# Designing a nanobody against an Mrr domain protein

The target is a type IV restriction endonuclease Mrr domain-containing protein, possibly just one domain of it. Its site combines strands, helices and loops, with a hydrophobic patch bordered by charged and polar residues.

Target sequence: MTGYEFEHFLKTLFGKMGYRVEHTKLSGDQGADLIISKLGEKIVVQAKRQSAKINNKAIQQAVAAVKHYGADRGMVVTNSQFTRSAVELANSNNIELLNRSELQKLIGKYF

Starting nanobody: DVQLQASGGGSVQAGGSLRLSCVASQNVYRIPQMGWYRQVPGSQRERVALIKTVAIHYAGSVEGRFTISRDNAKNSIYLQMNNLKPEDSAVYYCRADKRGSYWGQGTQVTVSS

Computed backbone of the complex, before any changes:
């Protein structure tokens, strides 16, 4: 599954969960970033498709995206895992994390 | 400030089920994190279940038996507790985290052998 395929899959998943889903940038951008919204809450989503664990850099990018897009919260979603330091940084910055197992549970519920 | 009112506790035989409810004074969808905690006298409160915008987490001792859920229309979260064991006996509290931490009043759960 490519990064584009992962992003499209996430767009479908969040749509099934009742979110309005928009890309964060013009088409053709290599970042797999979404803005999801529901009931007046706006959330920036960073999609990370990779085998290696997600480190602090992804969390820092999500924090910056929240500010840039004027969102209420941020989220990082991966088919992999997060390093301990990424988890700690996300908690300190109110970034919600979805790892492989959490994503698989959502797939089971909505597909 | 978020005000929380928990209910649904009671006495039940081992193997039984209970459903706890927690009504919030605000739209629960706008509360980034809510959860259920429990406390036995003389111990600190322990986290039982946590519900975020999308993610859900459980303590290992209750996973597979307890289910946390949210109902935005009723401004409530729930804890469905199945296959209850005597060690699940405790006062259960709901908690909301939104620019601060807010606790509901406890509801007693007692599980008899």
């Amino acid at each position: 599954m490519t990064g584009y395929e992962f992003e499209h899959f996430l767009k479908t998943l969040f749509g099934k969960m009742g979110y309005r889903v928009e890309h964060t940038k013009l088409s053709g951008d290599q970042g797999a970033d979404l803005i999801i919204s529901k009931l007046g809450e706006k959330i920036v989503v960073q999609a990370k498709r990779q085998s290696a664990k997600i480190n602090n850099k992804a969390i820092q990018q999500a924090v910056a995206a929240v500010k840039h897009y004027g969102a209420d919260r941020g989220m990082v979603v991966t088919n992999s895992q997060f390093t301990r330091s990424a988890v700690e940084l996300a908690n300190s910055n109110n970034i919600e994390l979805l790892n492989r197992s959490e994503l698989q549970k959502l797939i089971g519920k909505y597909f | 400030d978020v005000q929380l009112q928990a209910s649904g506790g009671g006495s039940v035989q081992a193997g039984g089920s209970l459903r706890l409810s927690c009504v919030a004074s605000q739209n629960v969808y706008r509360i980034p994190q809510m959860g259920w905690y429990r406390q036995v006298p003389g111990s600190q409160r322990e986290r039982v279940a946590l519900i975020k915008t999308v993610a859900i987490h459980y303590a290992g001792s209750v996973e597979g038996r307890f289910t946390i859920s949210r109902d935005n229309a009723k401004n409530s979260i729930y804890l469905q507790m199945n296959n209850l064991k005597p060690e699940d006996s405790a006062v259960y509290y709901c908690r909301a985290d939104k620019r601060g931490s807010y606790w509901g009043q406890g509801t007693q759960v007692t599980v008899s052998s």

Numbering is sequential along each chain, not by an antibody scheme. All structures and changes in binding here are computed, and none is confirmed by measurement. Each round mutates the incumbent, the best design so far. Mutated residues belong to the binder, and the residues they contact belong to the target.

## The strands around target Arg73 and Glu96

Problem, round 1: Pro32 rests against Arg73, and Ala55 makes a backbone hydrogen bond to Glu96. What do P32D and A55T do?

Solution: The pair is predicted to be harmful. No reliable pose emerges, so contacts cannot explain why.

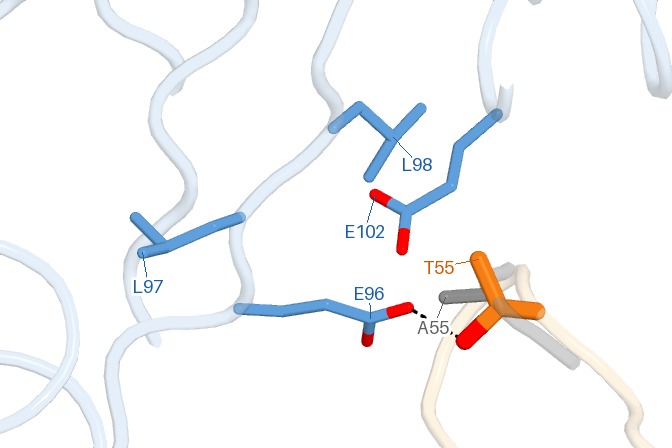
A55T near target Glu96 and Leu98, with the old side chain gray, the new one orange and target residues blue. Throughout, dashed lines are the polar contacts of just the one model drawn; the text goes by what most predictions agree on, which may be fewer bonds.

Problem, round 2: Ile31 grazes Arg73, while Thr53 hydrogen-bonds to Arg73 and Glu96. How do I31V and T53N fare?

Solution: The variant ranks far lower, and its placement is uncertain. Asparagine may not reproduce threonine's bonding geometry, though neither mutation is isolated.

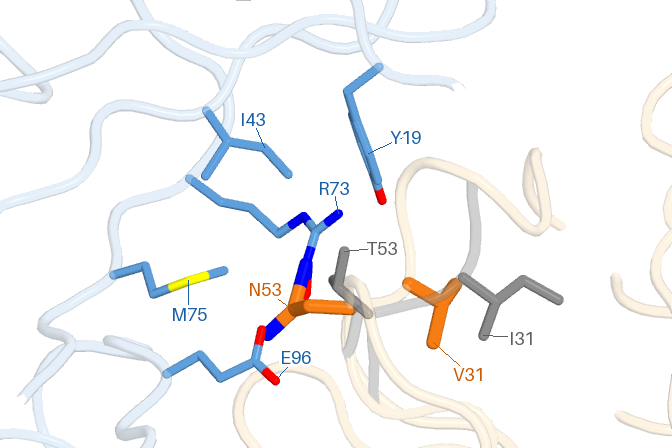
T53N and I31V near target Arg73 and Glu96.

Problem, round 3: Tyr29 hydrogen-bonds to Tyr19 and lies against Lys38, Leu39 and Glu41. What follows from Y29F with T53Y, at the threonine linking Arg73 and Glu96?

Solution: The predicted effect is negative, with no trustworthy pose. Losing Tyr29's hydroxyl or crowding position 53 could be responsible.

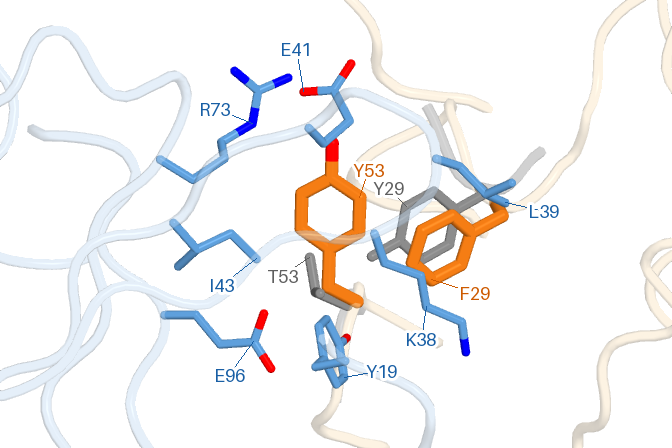
T53Y and Y29F near target Tyr19, Glu41, Arg73 and Glu96.

## The hydrophobic patch and its surroundings

Problem, round 4: Val54 touches Met17, Met75, Leu98 and Leu106. What does V54F change?

Solution: It is predicted to stabilize the complex and joins the incumbent. Phe54 gives up Leu98 but adds Phe14, Tyr19 and Glu96, probably filling the patch more fully. The binder's Lys52 also gains a hydrogen bond to the Leu97 backbone.

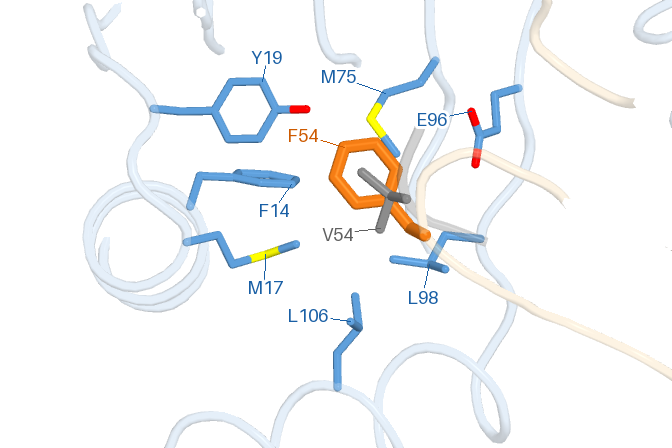
V54F among target Phe14, Met17, Tyr19, Met75 and Leu106.

Problem, round 5: Thr53 still bonds to Arg73 and Glu96. What about T53Y alone?

Solution: This is a far poorer predicted binder that cannot be placed reliably. A large ring probably cannot fit where threonine's short hydroxyl-bearing side chain works.

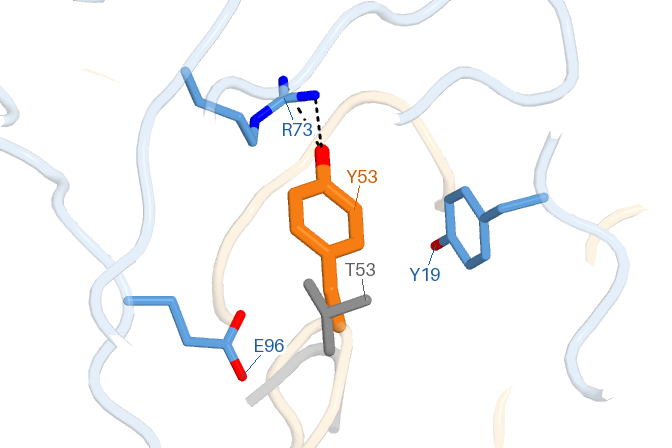
T53Y near target Tyr19, Arg73 and Glu96.

Problem, round 6: Asp97 touches Asn91, while Arg99 and Gly100 skim the region around Ser92. How do D97S, R99K and G100S fare alongside T53K, at the link to Arg73 and Glu96?

Solution: The predicted effect is strongly negative, and the pose is unresolved. Losing Thr53 is a plausible cause, but all four mutations are suspects.

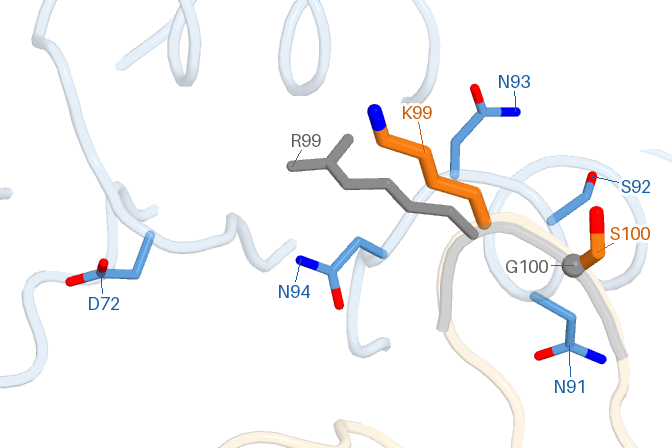
R99K and G100S laid onto the earlier design's pose, near target Asn91, Ser92 and Asn94.

Problem, round 7: Arg30 bonds to the Gly40 backbone, touches Glu41 and forms a salt bridge with Asp72. Phe54 occupies the patch. What happens with R30F and F54L?

Solution: Together they are predicted to be very harmful, leaving no dependable pose. Lost charge pairing and a less filled patch may both contribute.

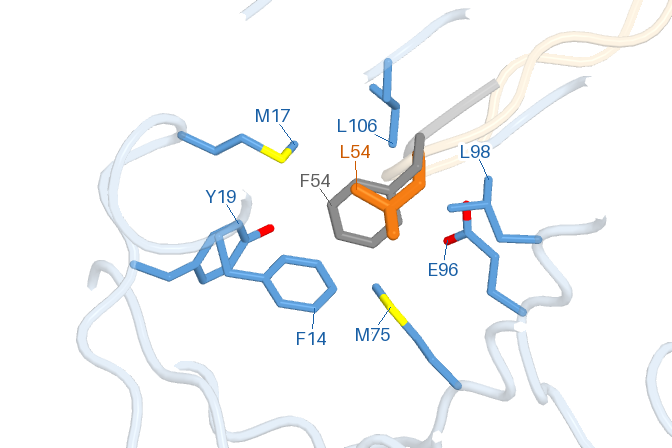
F54L among target Phe14, Met17, Tyr19 and Met75.

## The rim from target Glu41 to Asn94

Problem, round 8: Pro32 now touches Arg73, Asn94 and Glu96. What does P32V do?

Solution: It is predicted to be harmless but no improvement, so the incumbent stays. Val32 adds Ile95 contact and a backbone hydrogen bond to Asn94, perhaps offset by losing its Arg73 contact and binder Asp97's contact with Asn91.

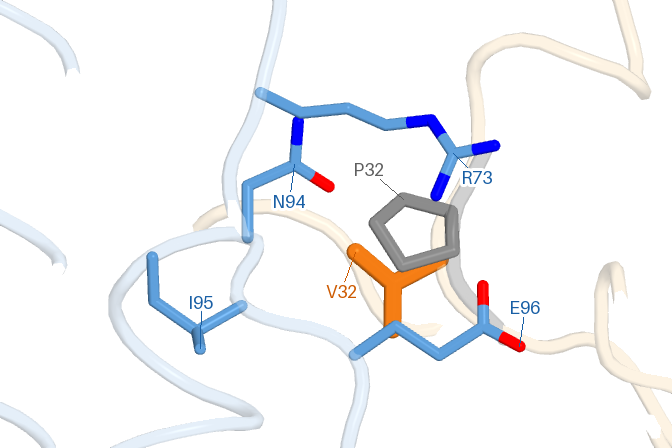
P32V near target Arg73, Asn94, Ile95 and Glu96.

Problem, round 9: Lys98 lies against Asn94, and their backbones share a hydrogen bond. Does K98Y matter?

Solution: The design ranks about level and is not kept. Tyr98 retains the contact without the bond, suggesting that this position tolerates different side chains.

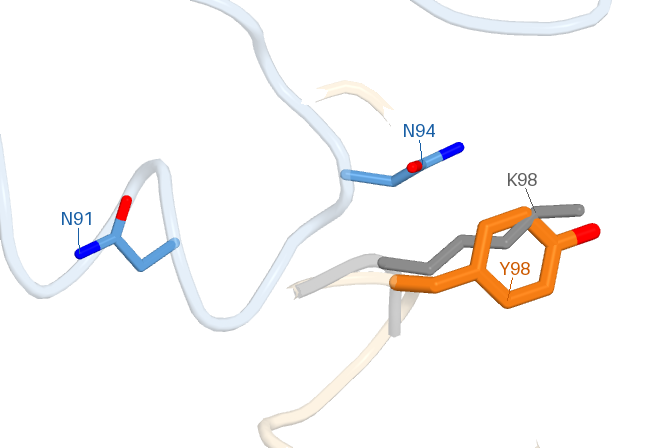
K98Y near target Asn91 and Asn94.

Problem, round 10: Arg30 contacts Gly40, Glu41 and Asp72. What is the effect of R30E?

Solution: It is predicted to destabilize the complex. Glu30 makes no lasting contact, probably because the acidic Glu41 and Asp72 repel it.

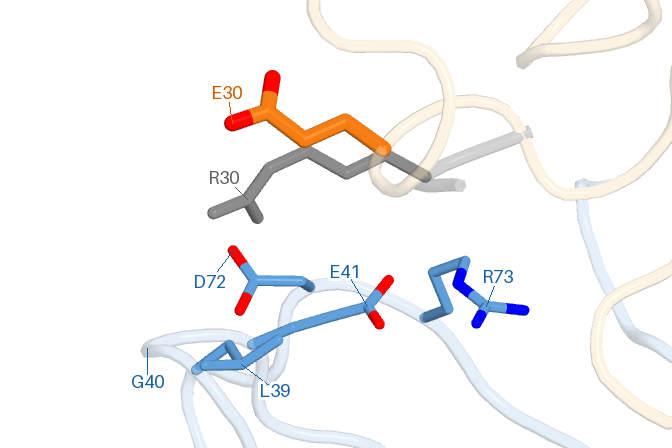
R30E near target Gly40, Glu41 and Asp72.

Problem, round 11: Tyr29 brushes Leu39, Glu41 and Arg73, Phe54 sits in the patch, Asp97 touches Asn91, and Arg99 grazes Asp72, Ser92 and Asn94. How do Y29H, F54I, D97Y and R99T fare?

Solution: The combination ranks lower. His29 meets Leu39 and Ile54 keeps the patch contacts, but Tyr97 and Thr99 find no steady partners. Weaker rim contact may matter, and the blame cannot be divided.

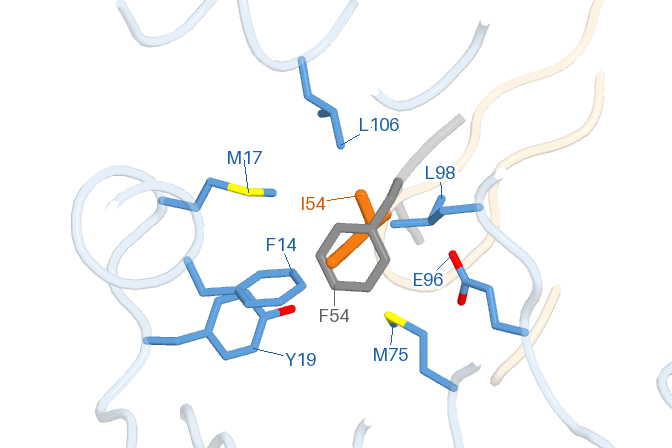
F54I among target Phe14, Met17, Tyr19, Met75 and Leu98.

Problem, round 12: Pro32 leans on Arg73, Asn94 and Glu96, while Arg99 hardly reaches the rim. What do P32H and R99Y bring?

Solution: The result is a far better predicted binder and becomes the incumbent. His32 touches Asn91, Asn94, Ile95 and Glu96, while Tyr99 lies against Asn93 and Asn94. The backbones of binder residues 30 and 32 bond to Asn94. Flat polar rings may suit these asparagines, although neither mutation earns the credit alone.

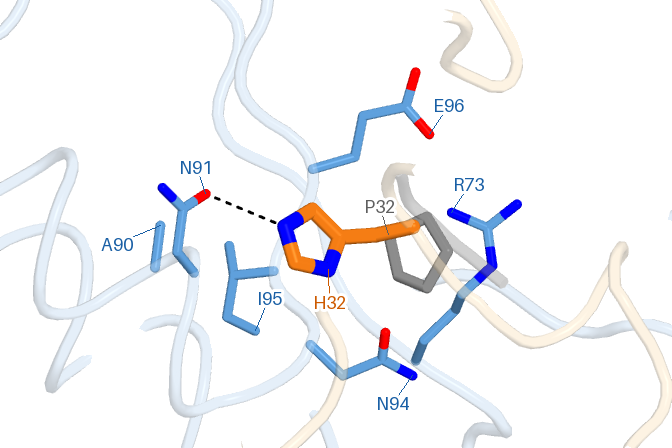
P32H near target Asn91, Asn94, Ile95 and Glu96.

Problem, round 13: Arg30 pairs with Asp72, His32 and Tyr99 flank Asn94, and Ala55 touches Glu102. What follows from R30S, H32P, A55V and Y99R?

Solution: They are predicted to destabilize the complex greatly, and no credible pose remains. Removing both rings and the salt bridge probably costs too much rim contact.

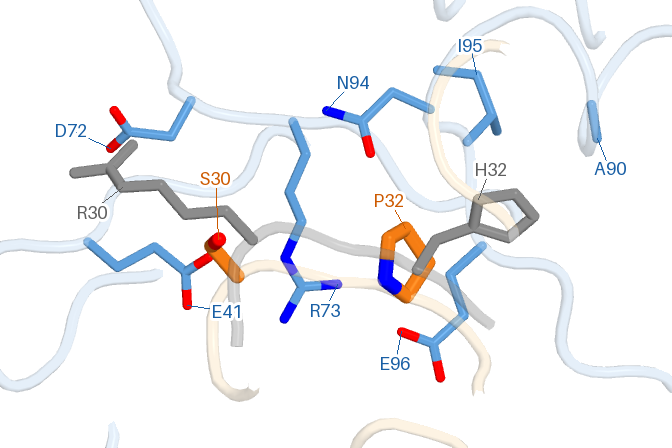
H32P and R30S near target Asp72, Asn94 and Glu96.

## The helices and the Asn94 loop

Problem, round 14: Ile31 grazes Asn94, Ala55 touches Glu102, Lys98 bonds through its backbone to Asn93 and Asn94, and Ser101 has no steady partner. How do I31F, A55L, K98Y and S101Y fare?

Solution: The set is predicted to be helpful, and all four are carried forward. Leu55 extends to Lys105 and Leu106, Tyr101 meets Asn91, and the backbones of Tyr99 and Gly100 bond to Asn91. Tyr98 touches Asn94, while Phe31 makes only glancing contacts. Broader coverage of both helices is a likely, shared explanation.

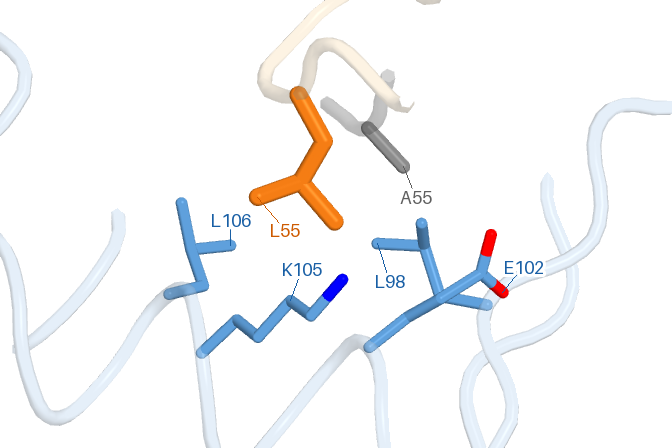
A55L near target Glu102, Lys105 and Leu106.

Problem, round 15: Arg30's backbone bonds to Asn94, Phe31 and Asp97 skim that residue, and Leu55 meets Glu102, Lys105 and Leu106. What do R30G, F31Y, L55F and D97I do?

Solution: The design ranks much lower. Phe55 adds Leu98 and Ile97 touches Asn91, but Gly30 loses the Asn94 bond and Tyr31 has no steady contact. Binder Tyr29 and His32 lose bonds too, suggesting that flexible glycine may loosen CDR1.

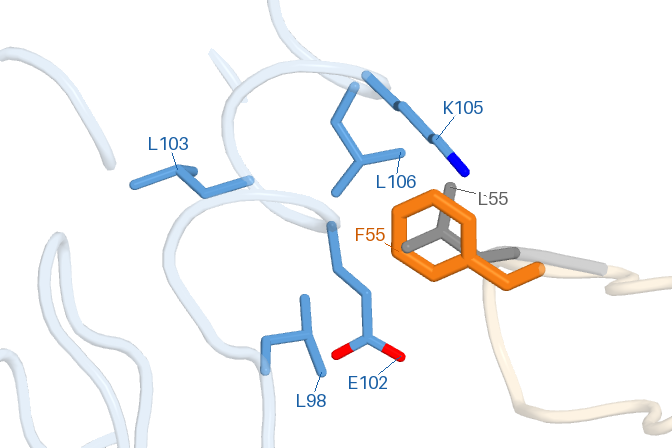
L55F near target Leu98, Glu102, Lys105 and Leu106.

Problem, round 16: Lys52 forms a salt bridge with Glu102, Thr53 bonds to Arg73 and Glu96, Leu55 lies along the Glu102 helix, and Gly100 bonds to Asn91. What about K52D, T53S, L55F and G100D?

Solution: This is a much poorer predicted binder with an uncertain pose. Asp52 could be repelled by Glu96 and Glu102, though the other mutations may contribute.

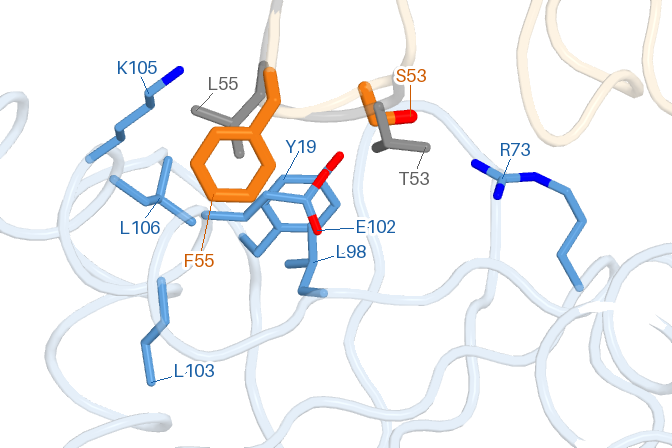
L55F and T53S laid onto the earlier design's pose, near target Arg73, Glu102 and Leu106.

Problem, round 17: Phe31 only brushes Arg73 and Asn94. What does F31L do?

Solution: The predicted effect is negative. Leu31 has no steady contact, and binder Tyr29, Arg30 and His32 each lose a hydrogen bond, although His32 gains another. The phenyl ring may support the shape of CDR1.

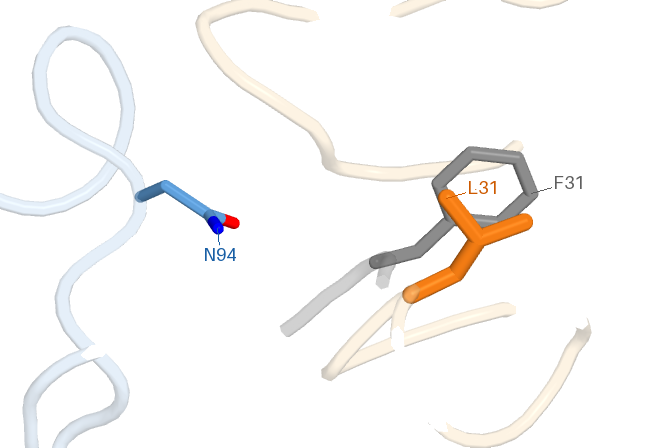
F31L near target Asn94.

Problem, round 18: Tyr29 touches Glu41 and bonds through its backbone to Arg73, His32 bonds to Asn91 and Asn94, and Phe31 and Tyr98 border Asn94. How do Y29F, F31I, H32P and Y98K fare?

Solution: They are predicted to be very harmful. Lys98 still touches Asn94, but Phe29 barely reaches the target, Ile31 has no steady contact, and Pro32 loses both bonds. Disruption of CDR1 is the likely cause.

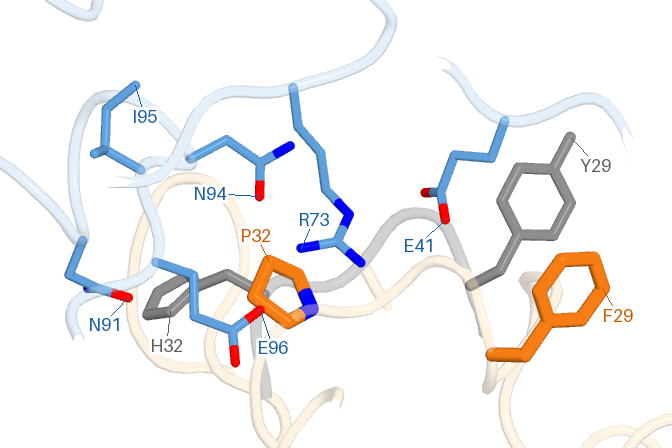
H32P and Y29F near target Glu41, Arg73, Asn91 and Asn94.

## The whole interface

The best design comes from round 14 and carries I31F, P32H, V54F, A55L, K98Y, R99Y and S101Y. It ranks far higher than the start, with a confidently predicted interface.

Final nanobody: DVQLQASGGGSVQAGGSLRLSCVASQNVYRFHQMGWYRQVPGSQRERVALIKTFLIHYAGSVEGRFTISRDNAKNSIYLQMNNLKPEDSAVYYCRADYYGYYWGQGTQVTVSS

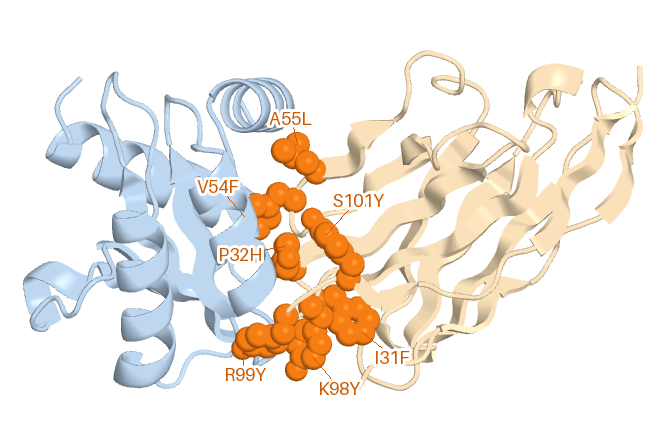
The final complex, with the target pale blue, the binder pale orange and side chains that differ from the start as orange spheres.

## What this target wants

The predictions favor an aromatic anchor at binder position 54, against the target's Phe14, Met17, Tyr19, Met75, Leu98 and Leu106. Beside it, they favor a small, polar Thr53 linking target Arg73 and Glu96. The binder's Lys52 and His57 provide polar partners for target Glu102, and Leu55 lies along that helix.

At the target's Asn91 to Asn94 rim, the predictions favor the binder's His32, Tyr99 and Tyr101, with backbone hydrogen bonds from CDR1 and CDR3. These residues arrive in groups, so their individual worth is uncertain. Binder position 98 appears tolerant, whereas Phe31 seems to matter despite little direct contact.

The predictions argue against an acidic residue at binder position 30, a bulky ring at 53, leucine at 31 and, less certainly, a return to proline at 32.